The target was 5-formyltetrahydrofolate cyclo-ligase from Lentilactobacillus.

Target sequence: MSEQNLSKPQLRKIQAKKINEFFQREDAAEFITNLESRLYTDPDYLNSQIIGITLSMPGELDTSPIIKHSLQNDKQVVVPRTLPHRQMEFVLLEEDTHLSQTPFGTREPEGGEIIDKTDIDALIVPGLAFSKNHYRVGFGGGFYDRYLADFVGKSISLALPPQLYERPKWPVEPHDILVDKIIY

Starting nanobody, numbered sequentially rather than by an antibody scheme: EVQLVESGGGVVQPGGSLRLSCAASGFTFPINNMYWYRQAAGIERELIARIFYAGTANYVDSVKGRFTISRDNSENTMYLQMNSLRAEDTGLYYCAARSRDPVTRRLVKYWGQGTLVTVSS

This is the structural model for those sequences.
């Protein structure tokens, strides 16, 4: 049977299911802990003082341990807020940061200090699929492709086993932005 | 008192080279990242290169392969080697450095006064 690329919407449905099934495995916590440990010893993370990361939703790799580790290691954490026209800004996360829920179910900061893109040292970039040649399938909004186009810092993605591919099994487009590093 | 003093700007022909320096002094906390920004007439100041304390560097696409950022941590000095200069490289070049504010302990960016680079035939 010849291999057929799935459309990105079809792939997203499949990946969401595979990731949820992965979280049901008895050894999932061990894989996740090892993956996080690899992040914590990576030079691009170690050298970073200002880290951007999402507030994860159910069904995603939980980002709260990474946020906690970063704050405990003298780093500042910034989290995204969406803007019109598929743009984002990143806001300093503080103990008293007020978060509100969007129509998509994500949590975003209300108010707060906006940190300029040029001041962010590394971004932990979410996705549903990653290839070893650095392609990424996001959740469909194109927010990170737009944000990363002129990002000078390091983009880092963490890939669980169901998220990792040798090569893209999906259509790649000329404007797709690669991530700088995939940790798996 | 915190100071960032740029030097090395001047007039150069297209295809030429310049080396900029930024001397940092007066910081209470260690200097972390250092940056080169540039501002051309009628344009907002833009980041062109960044260097971490450990020496890892990042560049915007328009200068990759032509500019090299470096730092000497023992002298708290940063450099920008600019080769193959073009007319569009003309502008005011600013040094910036990140360190902690002595009162709030927050990471803040400190700025120099700028040094002018003119690329003209």
């Amino acid at each position: 049977m010849s291999e057929q690329n799935l459309s990105k919407p079809q792939l997203r449905k499949i990946q969401a299911k595979k990731i949820n099934e992965f979280f049901q495995r008895e050894d999932a916590a061990e894989f996740i802990t090892n993956l996080e440990s690899r992040l914590y010893t990576d030079p691009d993370y170690l050298n970073s003082q200002i880290i951007g990361i999402t507030l994860s939703m159910p069904g995603e790799l939980d980002t709260s341990p990474i946020i906690k580790h970063s704050l405990q290691n003298d780093k500042q954490v910034v989290v995204p807020r969406t803007l019109p026209h598929r743009q984002m800004e990143f806001v300093l996360l503080e103990e008293d940061t007020h978060l509100s829920q969007t129509p998509f179910g994500t949590r975003e900061p209300e108010g707060g200090e906006i940190i300029d893109k040029t001041d962010i040292d590394a971004l932990i970039v979410p996705g549903l699929a990653f290839s070893k040649n650095h392609y990424r399938v996001g959740f469909g909004g194109g927010f990170y492709d737009r944000y990363l186009a002129d990002f000078v810092g390091k983009s880092i993605s963490l890939a669980l086993p169901p998220q990792l591919y040798e090569r893209p099994k999906w259509p790649v487009e000329p404007h797709d932005i690669l991530v700088d590093k995939i940790i798996y | 008192e915190v100071q960032l003093v740029e030097s090395g700007g001047g007039v150069v022909q297209p295809g030429g080279s310049l080396r900029l320096s930024c001397a940092a002094s007066g910081f209470t906390f260690p200097i972390n990242n250092m940056y080169w920004y540039r501002q051309a007439a009628g344009i907002e100041r833009e980041l062109i290169a960044r260097i971490f304390y450990a020496g890892t560097a990042n560049y915007v696409d328009s200068v990759k392969g032509r500019f090299t950022i470096s730092r000497d941590n023992s002298e708290n000095t940063m450099y920008l080697q600019m080769n193959s200069l073009r007319a569009e490289d003309t502008g005011l070049y600013y040094c910036a450095a990140r360190s902690r504010d002595p009162v709030t302990r927050r990471l803040v960016k400190y700025w120099g006064q700028g040094t002018l680079v003119t690329v003209s035939s």

All structures and binding outcomes described here were predicted by computation, not measured.

The first trial changed N to D at position 32 in the binder's CDR1, and the modelled interaction got stronger. N32 had rested against target Q49 and hydrogen-bonded to it. The aspartate kept the contact but lost the hydrogen bond, and it brought a negative charge close to target D121. These contacts did not explain the gain. The variant became the incumbent, the best design so far and the basis for the next mutation.

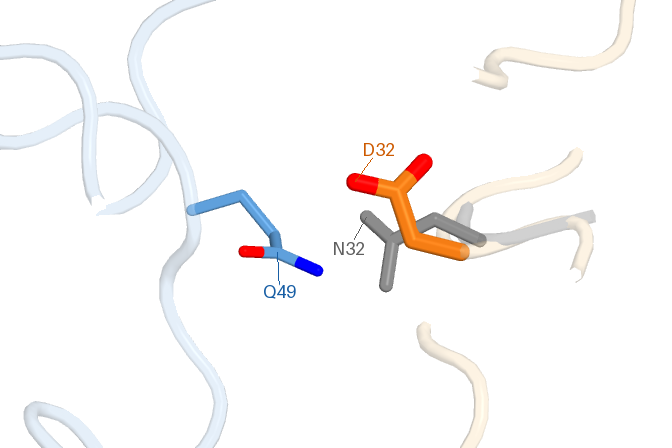
N to D at position 32 beside target Q49, with the old side chain in gray, the new one in orange and the target in blue. Throughout, dashed lines are the polar contacts of just the one model drawn; the discussion ignores those that don't recur across predictions.

Replacing L with T at position 107 in CDR3 was disfavored by the calculation. Leucine had lain against target Q49, I50 and Q76, with its backbone hydrogen-bonded to Q76. Threonine made only a hydrogen bond to Q76, while binder D32 and R106 lost their contacts with target Q49 and L92, respectively. The shorter, more polar side chain probably covered this patch poorly, and new contacts in CDR2 did not compensate. L107 was retained.

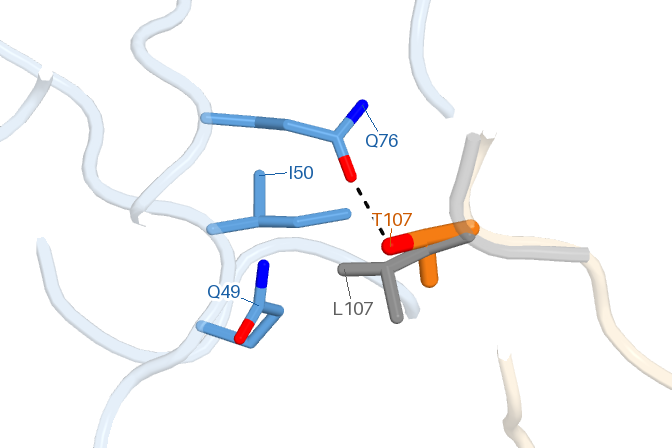
L to T at position 107, with target Q49, I50 and Q76.

The mutation of R to A at position 106, also in CDR3, was predicted to diminish binding and was not kept. Arginine had leaned on target L92 and formed salt bridges with target E94 and E113, whereas alanine made no consistent contact. The backbone hydrogen bond from binder L107 to target Q76 also disappeared, suggesting that arginine both complemented an acidic patch and held its neighbor in place.

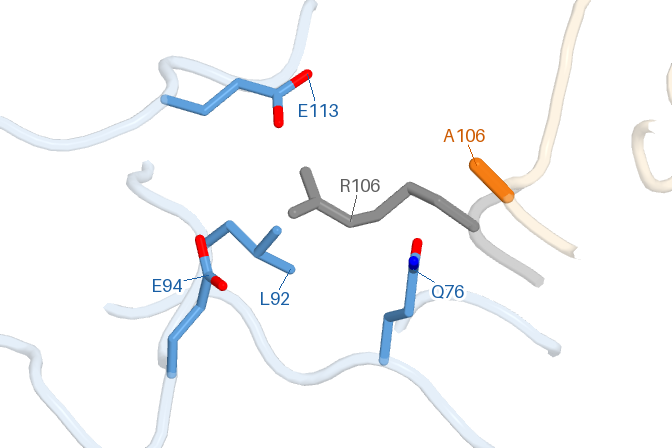
R to A at position 106, with target Q76, L92, E94 and E113.

When R was changed to H at position 98 in CDR3, the modelled interaction got much weaker. Arginine had contacted target I50, hydrogen-bonded to the backbone of D119 and formed a salt bridge with D121. Histidine merely sat against target D119. Being shorter and mostly uncharged at neutral pH, it presumably supplied neither the reach nor the charge for this site. The incumbent stood.

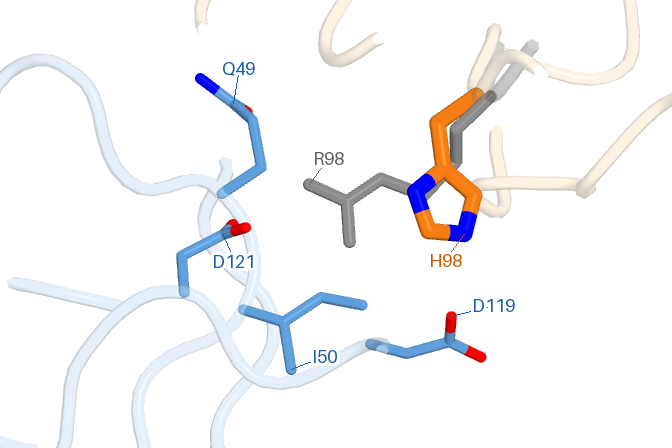
R to H at position 98, with target Q49, I50, D119 and D121.

Changing N to A at position 58 in CDR2 was predicted to boost binding. Asparagine had touched target V152 and hydrogen-bonded to its backbone, while alanine only grazed it. Binder R50 also lost its hydrogen bonds to the target backbone at T118 and I120 and its salt bridge with D121. These losses offered no explanation for the gain, although a small nonpolar group may have been cheaper to bury beside valine than an amide. A58 joined D32 in the incumbent.

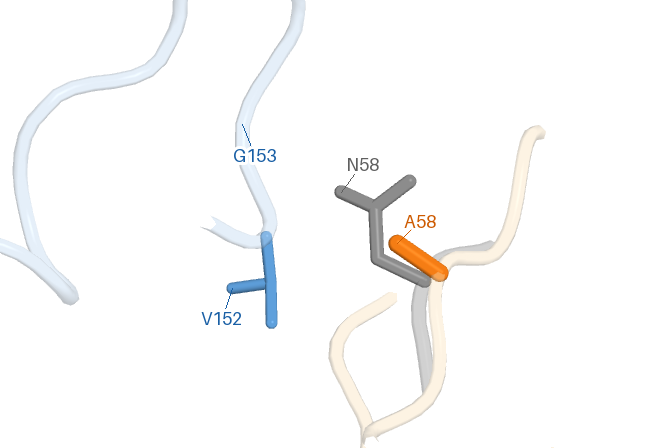
N to A at position 58, with target V152 and G153.

The calculation strongly disfavored F to T at position 52 in CDR2. The phenylalanine ring had rested on target D121, but the variant adopted a different pose, in which threonine was only in marginal contact with target D116. Because the binder as a whole had moved, the penalty could not be assigned to any single contact. The mutation was dropped.

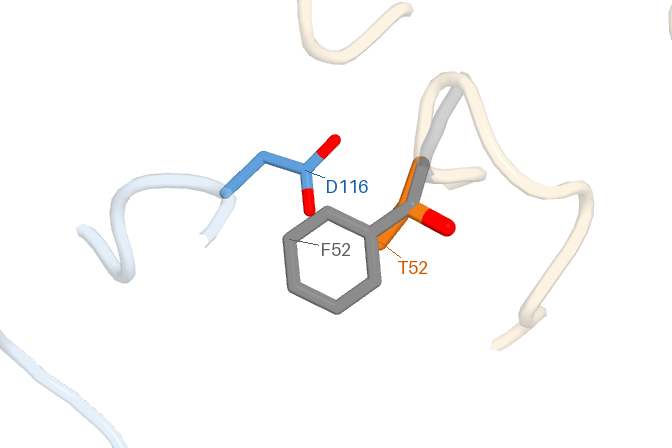
F to T at position 52 near target D116, with the old binder superimposed on the new pose.

A trial of A to T at position 54 in CDR2 left predicted binding essentially unchanged. Both residues only brushed target N47, consistent with a position at the rim of the interface that had room for a slightly larger group. The salt bridge between binder R50 and target D121 returned without evident benefit, and the incumbent kept A54.

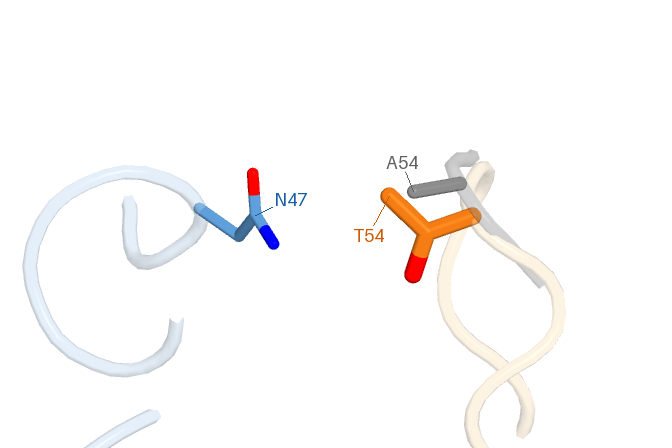
A to T at position 54, with target N47.

With R changed to P at position 106, the modelled interaction got far weaker. The variant could not be placed reliably on the target, so its contacts could not be interpreted. Proline removed the charge that had paired with target E94 and E113, and its ring restricts the backbone, which may also have distorted CDR3. Arginine stayed.

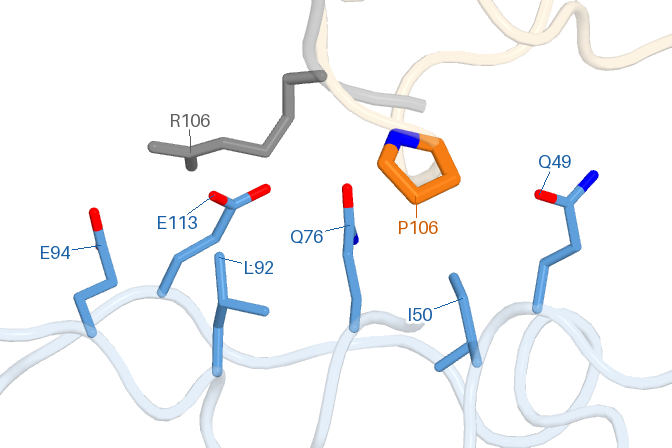
R to P at position 106, overlaid on the earlier design's pose, with target residues including L92, E94 and E113.

The mutation of R to S at position 106 was disfavored by the calculation and set aside. Serine found no lasting partner on the target, and binder L107 again lost its backbone hydrogen bond to target Q76. The resemblance to alanine suggested that a short polar group was no substitute for a long, positively charged one able to reach the target's glutamates.

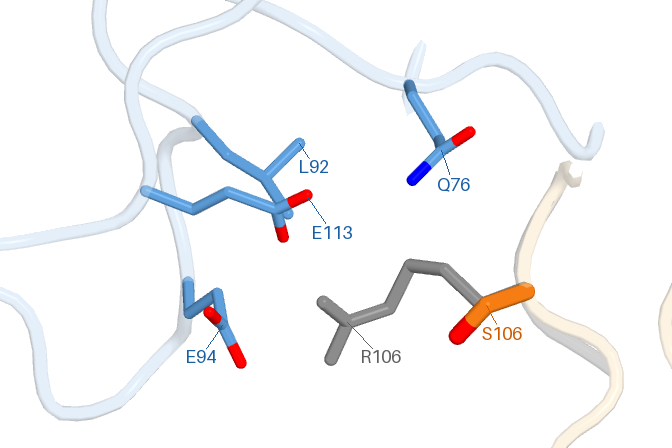
R to S at position 106, with target Q76, L92, E94 and E113.

Exchanging L for Q at position 107 was predicted to diminish binding. Glutamine preserved the contacts with target Q49, I50 and Q76, including the backbone hydrogen bond, so the contacts alone did not account for the result. Taken with threonine, it suggested that nonpolar character mattered next to target I50, where a polar group would have to shed water for little return. Leucine remained in the incumbent.

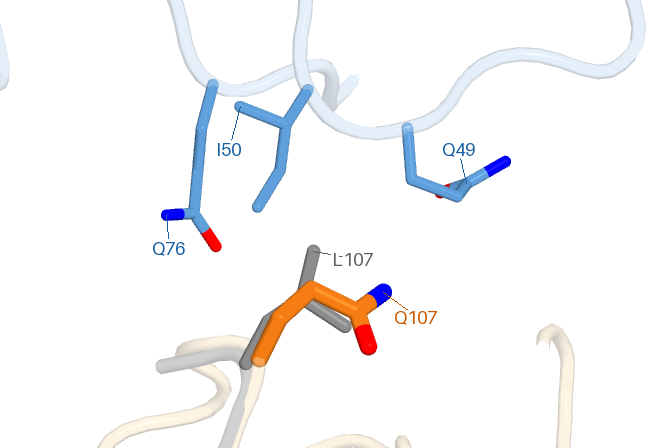
L to Q at position 107, with target Q49, I50 and Q76.

Changing A to E at position 58 made the modelled interaction much weaker. Glutamate pressed against target V152 and G153, where alanine had made little contact, and binder R50 recovered its bonds to target T118, I120 and D121. More contacts therefore did not mean a better prediction. A cost for burying polar groups here, greatest for a charged one, would fit the ranking of alanine above both asparagine and glutamate. A58 was kept.

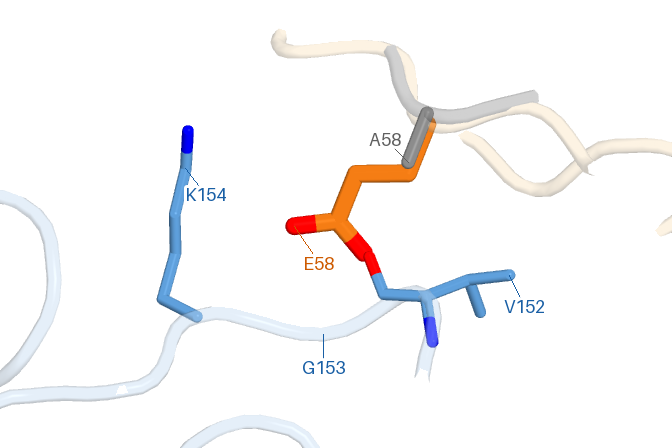
A to E at position 58, with target V152, G153 and K154.

The mutation of R to F at position 106 was heavily disfavored by the calculation and was not carried forward. No dependable binding pose emerged. An aromatic ring might in principle have replaced arginine's contact with target L92, but it could not form salt bridges with E94 and E113. Bulk alone was apparently insufficient.

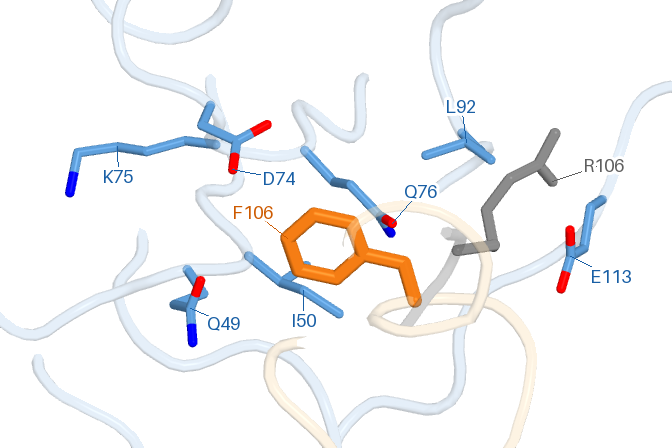
R to F at position 106, overlaid on the earlier design's pose, with target residues including Q76, L92 and E113.

Replacing R with N at position 98 was predicted to diminish binding sharply, leaving the incumbent in place. The variant's position on the target was too uncertain for contacts to be assigned. Asparagine can donate hydrogen bonds, but it is short and neutral, and probably could not reproduce arginine's links to both the backbone of target D119 and the carboxylate of D121.

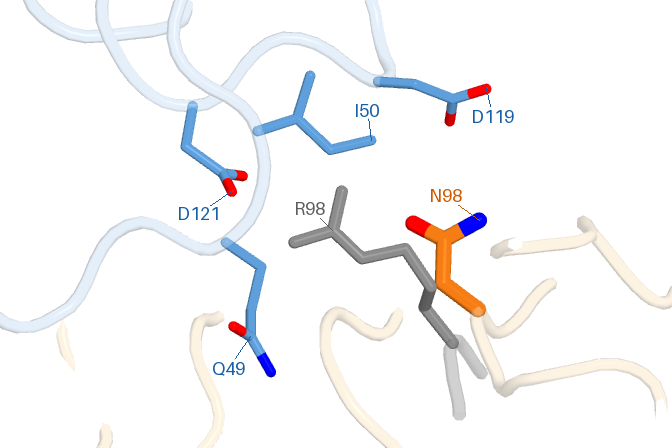
R to N at position 98, with target Q49, I50, D119 and D121.

After a change of R to D at position 98, the modelled interaction got far weaker, and again no reliable pose was found. In the incumbent's pose, aspartate would have put a negative charge near target D119 and D121. Repulsion was plausible, but histidine and asparagine had also fared badly, so the loss of arginine's length and charge was the simpler common explanation. R98 was retained.

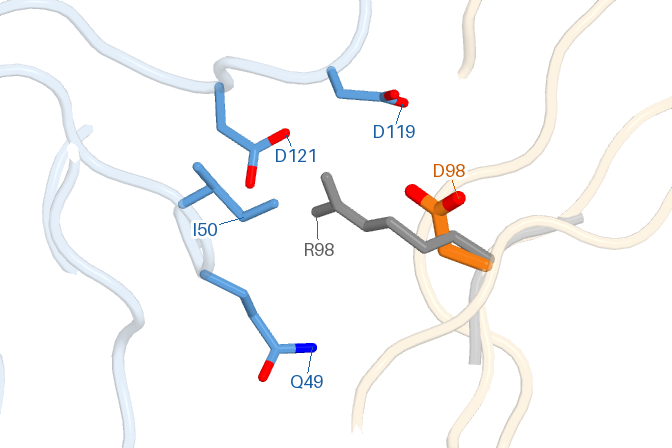
R to D at position 98, overlaid on the earlier design's pose, with target Q49, I50, D119 and D121.

The mutation of F to N at position 52 was favored by the calculation and entered the incumbent. The ring's contact with target D121 gave way to a glancing contact between asparagine and target N47, and binder R50 regained its hydrogen bonds to the target backbone at T118 and I120. Removing a nonpolar ring from beside a carboxylate may have helped, as may the restored bonds. Threonine had also removed the ring, however, and the contacts did not reveal why only that variant shifted its pose.

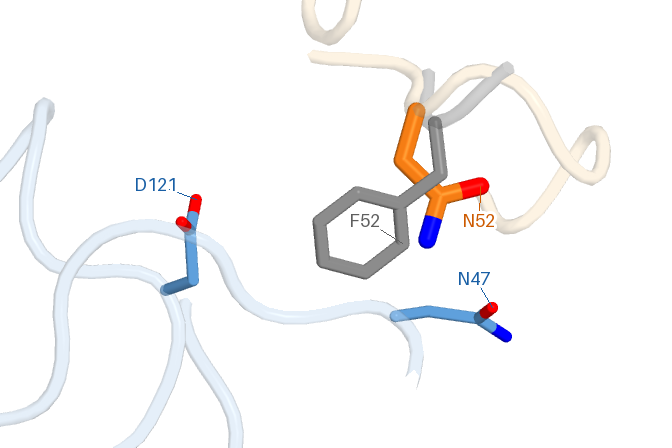
F to N at position 52, with target N47 and D121.

The best design of the series thus combined N to D at position 32, N to A at position 58 and F to N at position 52. The calculation favored it over the starting nanobody by a wide margin, and its interface was predicted with confidence.

Final sequence: EVQLVESGGGVVQPGGSLRLSCAASGFTFPIDNMYWYRQAAGIERELIARINYAGTAAYVDSVKGRFTISRDNSENTMYLQMNSLRAEDTGLYYCAARSRDPVTRRLVKYWGQGTLVTVSS

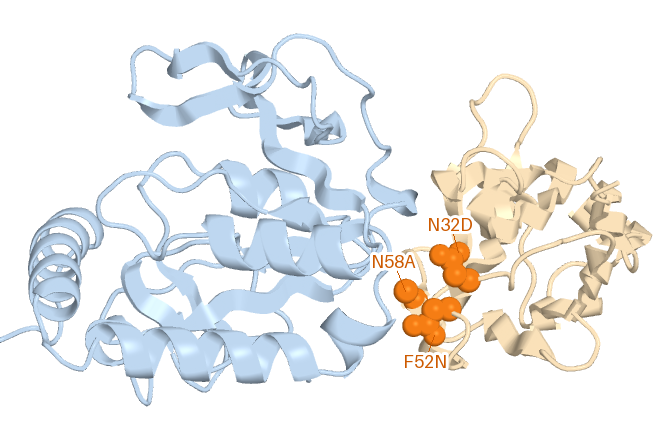
The whole final complex, with the target in pale blue, the binder in pale orange and the side chains that differ from the start as orange spheres.

Overall, the predictions favored a binder that met this target's acidic residues with long, positively charged side chains in CDR3. The clearest cases were R98, paired with target D121, and R106, paired with target E94 and E113, where every replacement tried was disfavored. Position 107 was best served by nonpolar leucine against target Q49, I50 and Q76. Other contacts in the final model were never tested by mutation: binder R100 and K109 formed salt bridges with target D74 and D119, respectively; binder N33, Y35, Y37 and R50 hydrogen-bonded along the target stretch from T118 to D121; and binder L47 lay against target T118.

Around this core, the calculation preferred aspartate to asparagine at position 32, a small nonpolar residue at 58 beside target V152, and asparagine at 52, while position 54 accepted alanine or threonine. It argued against giving up the arginine at 98 or 106, making 107 polar, or placing glutamate at 58 or threonine at 52, and added contacts alone were no guide to stronger predicted binding.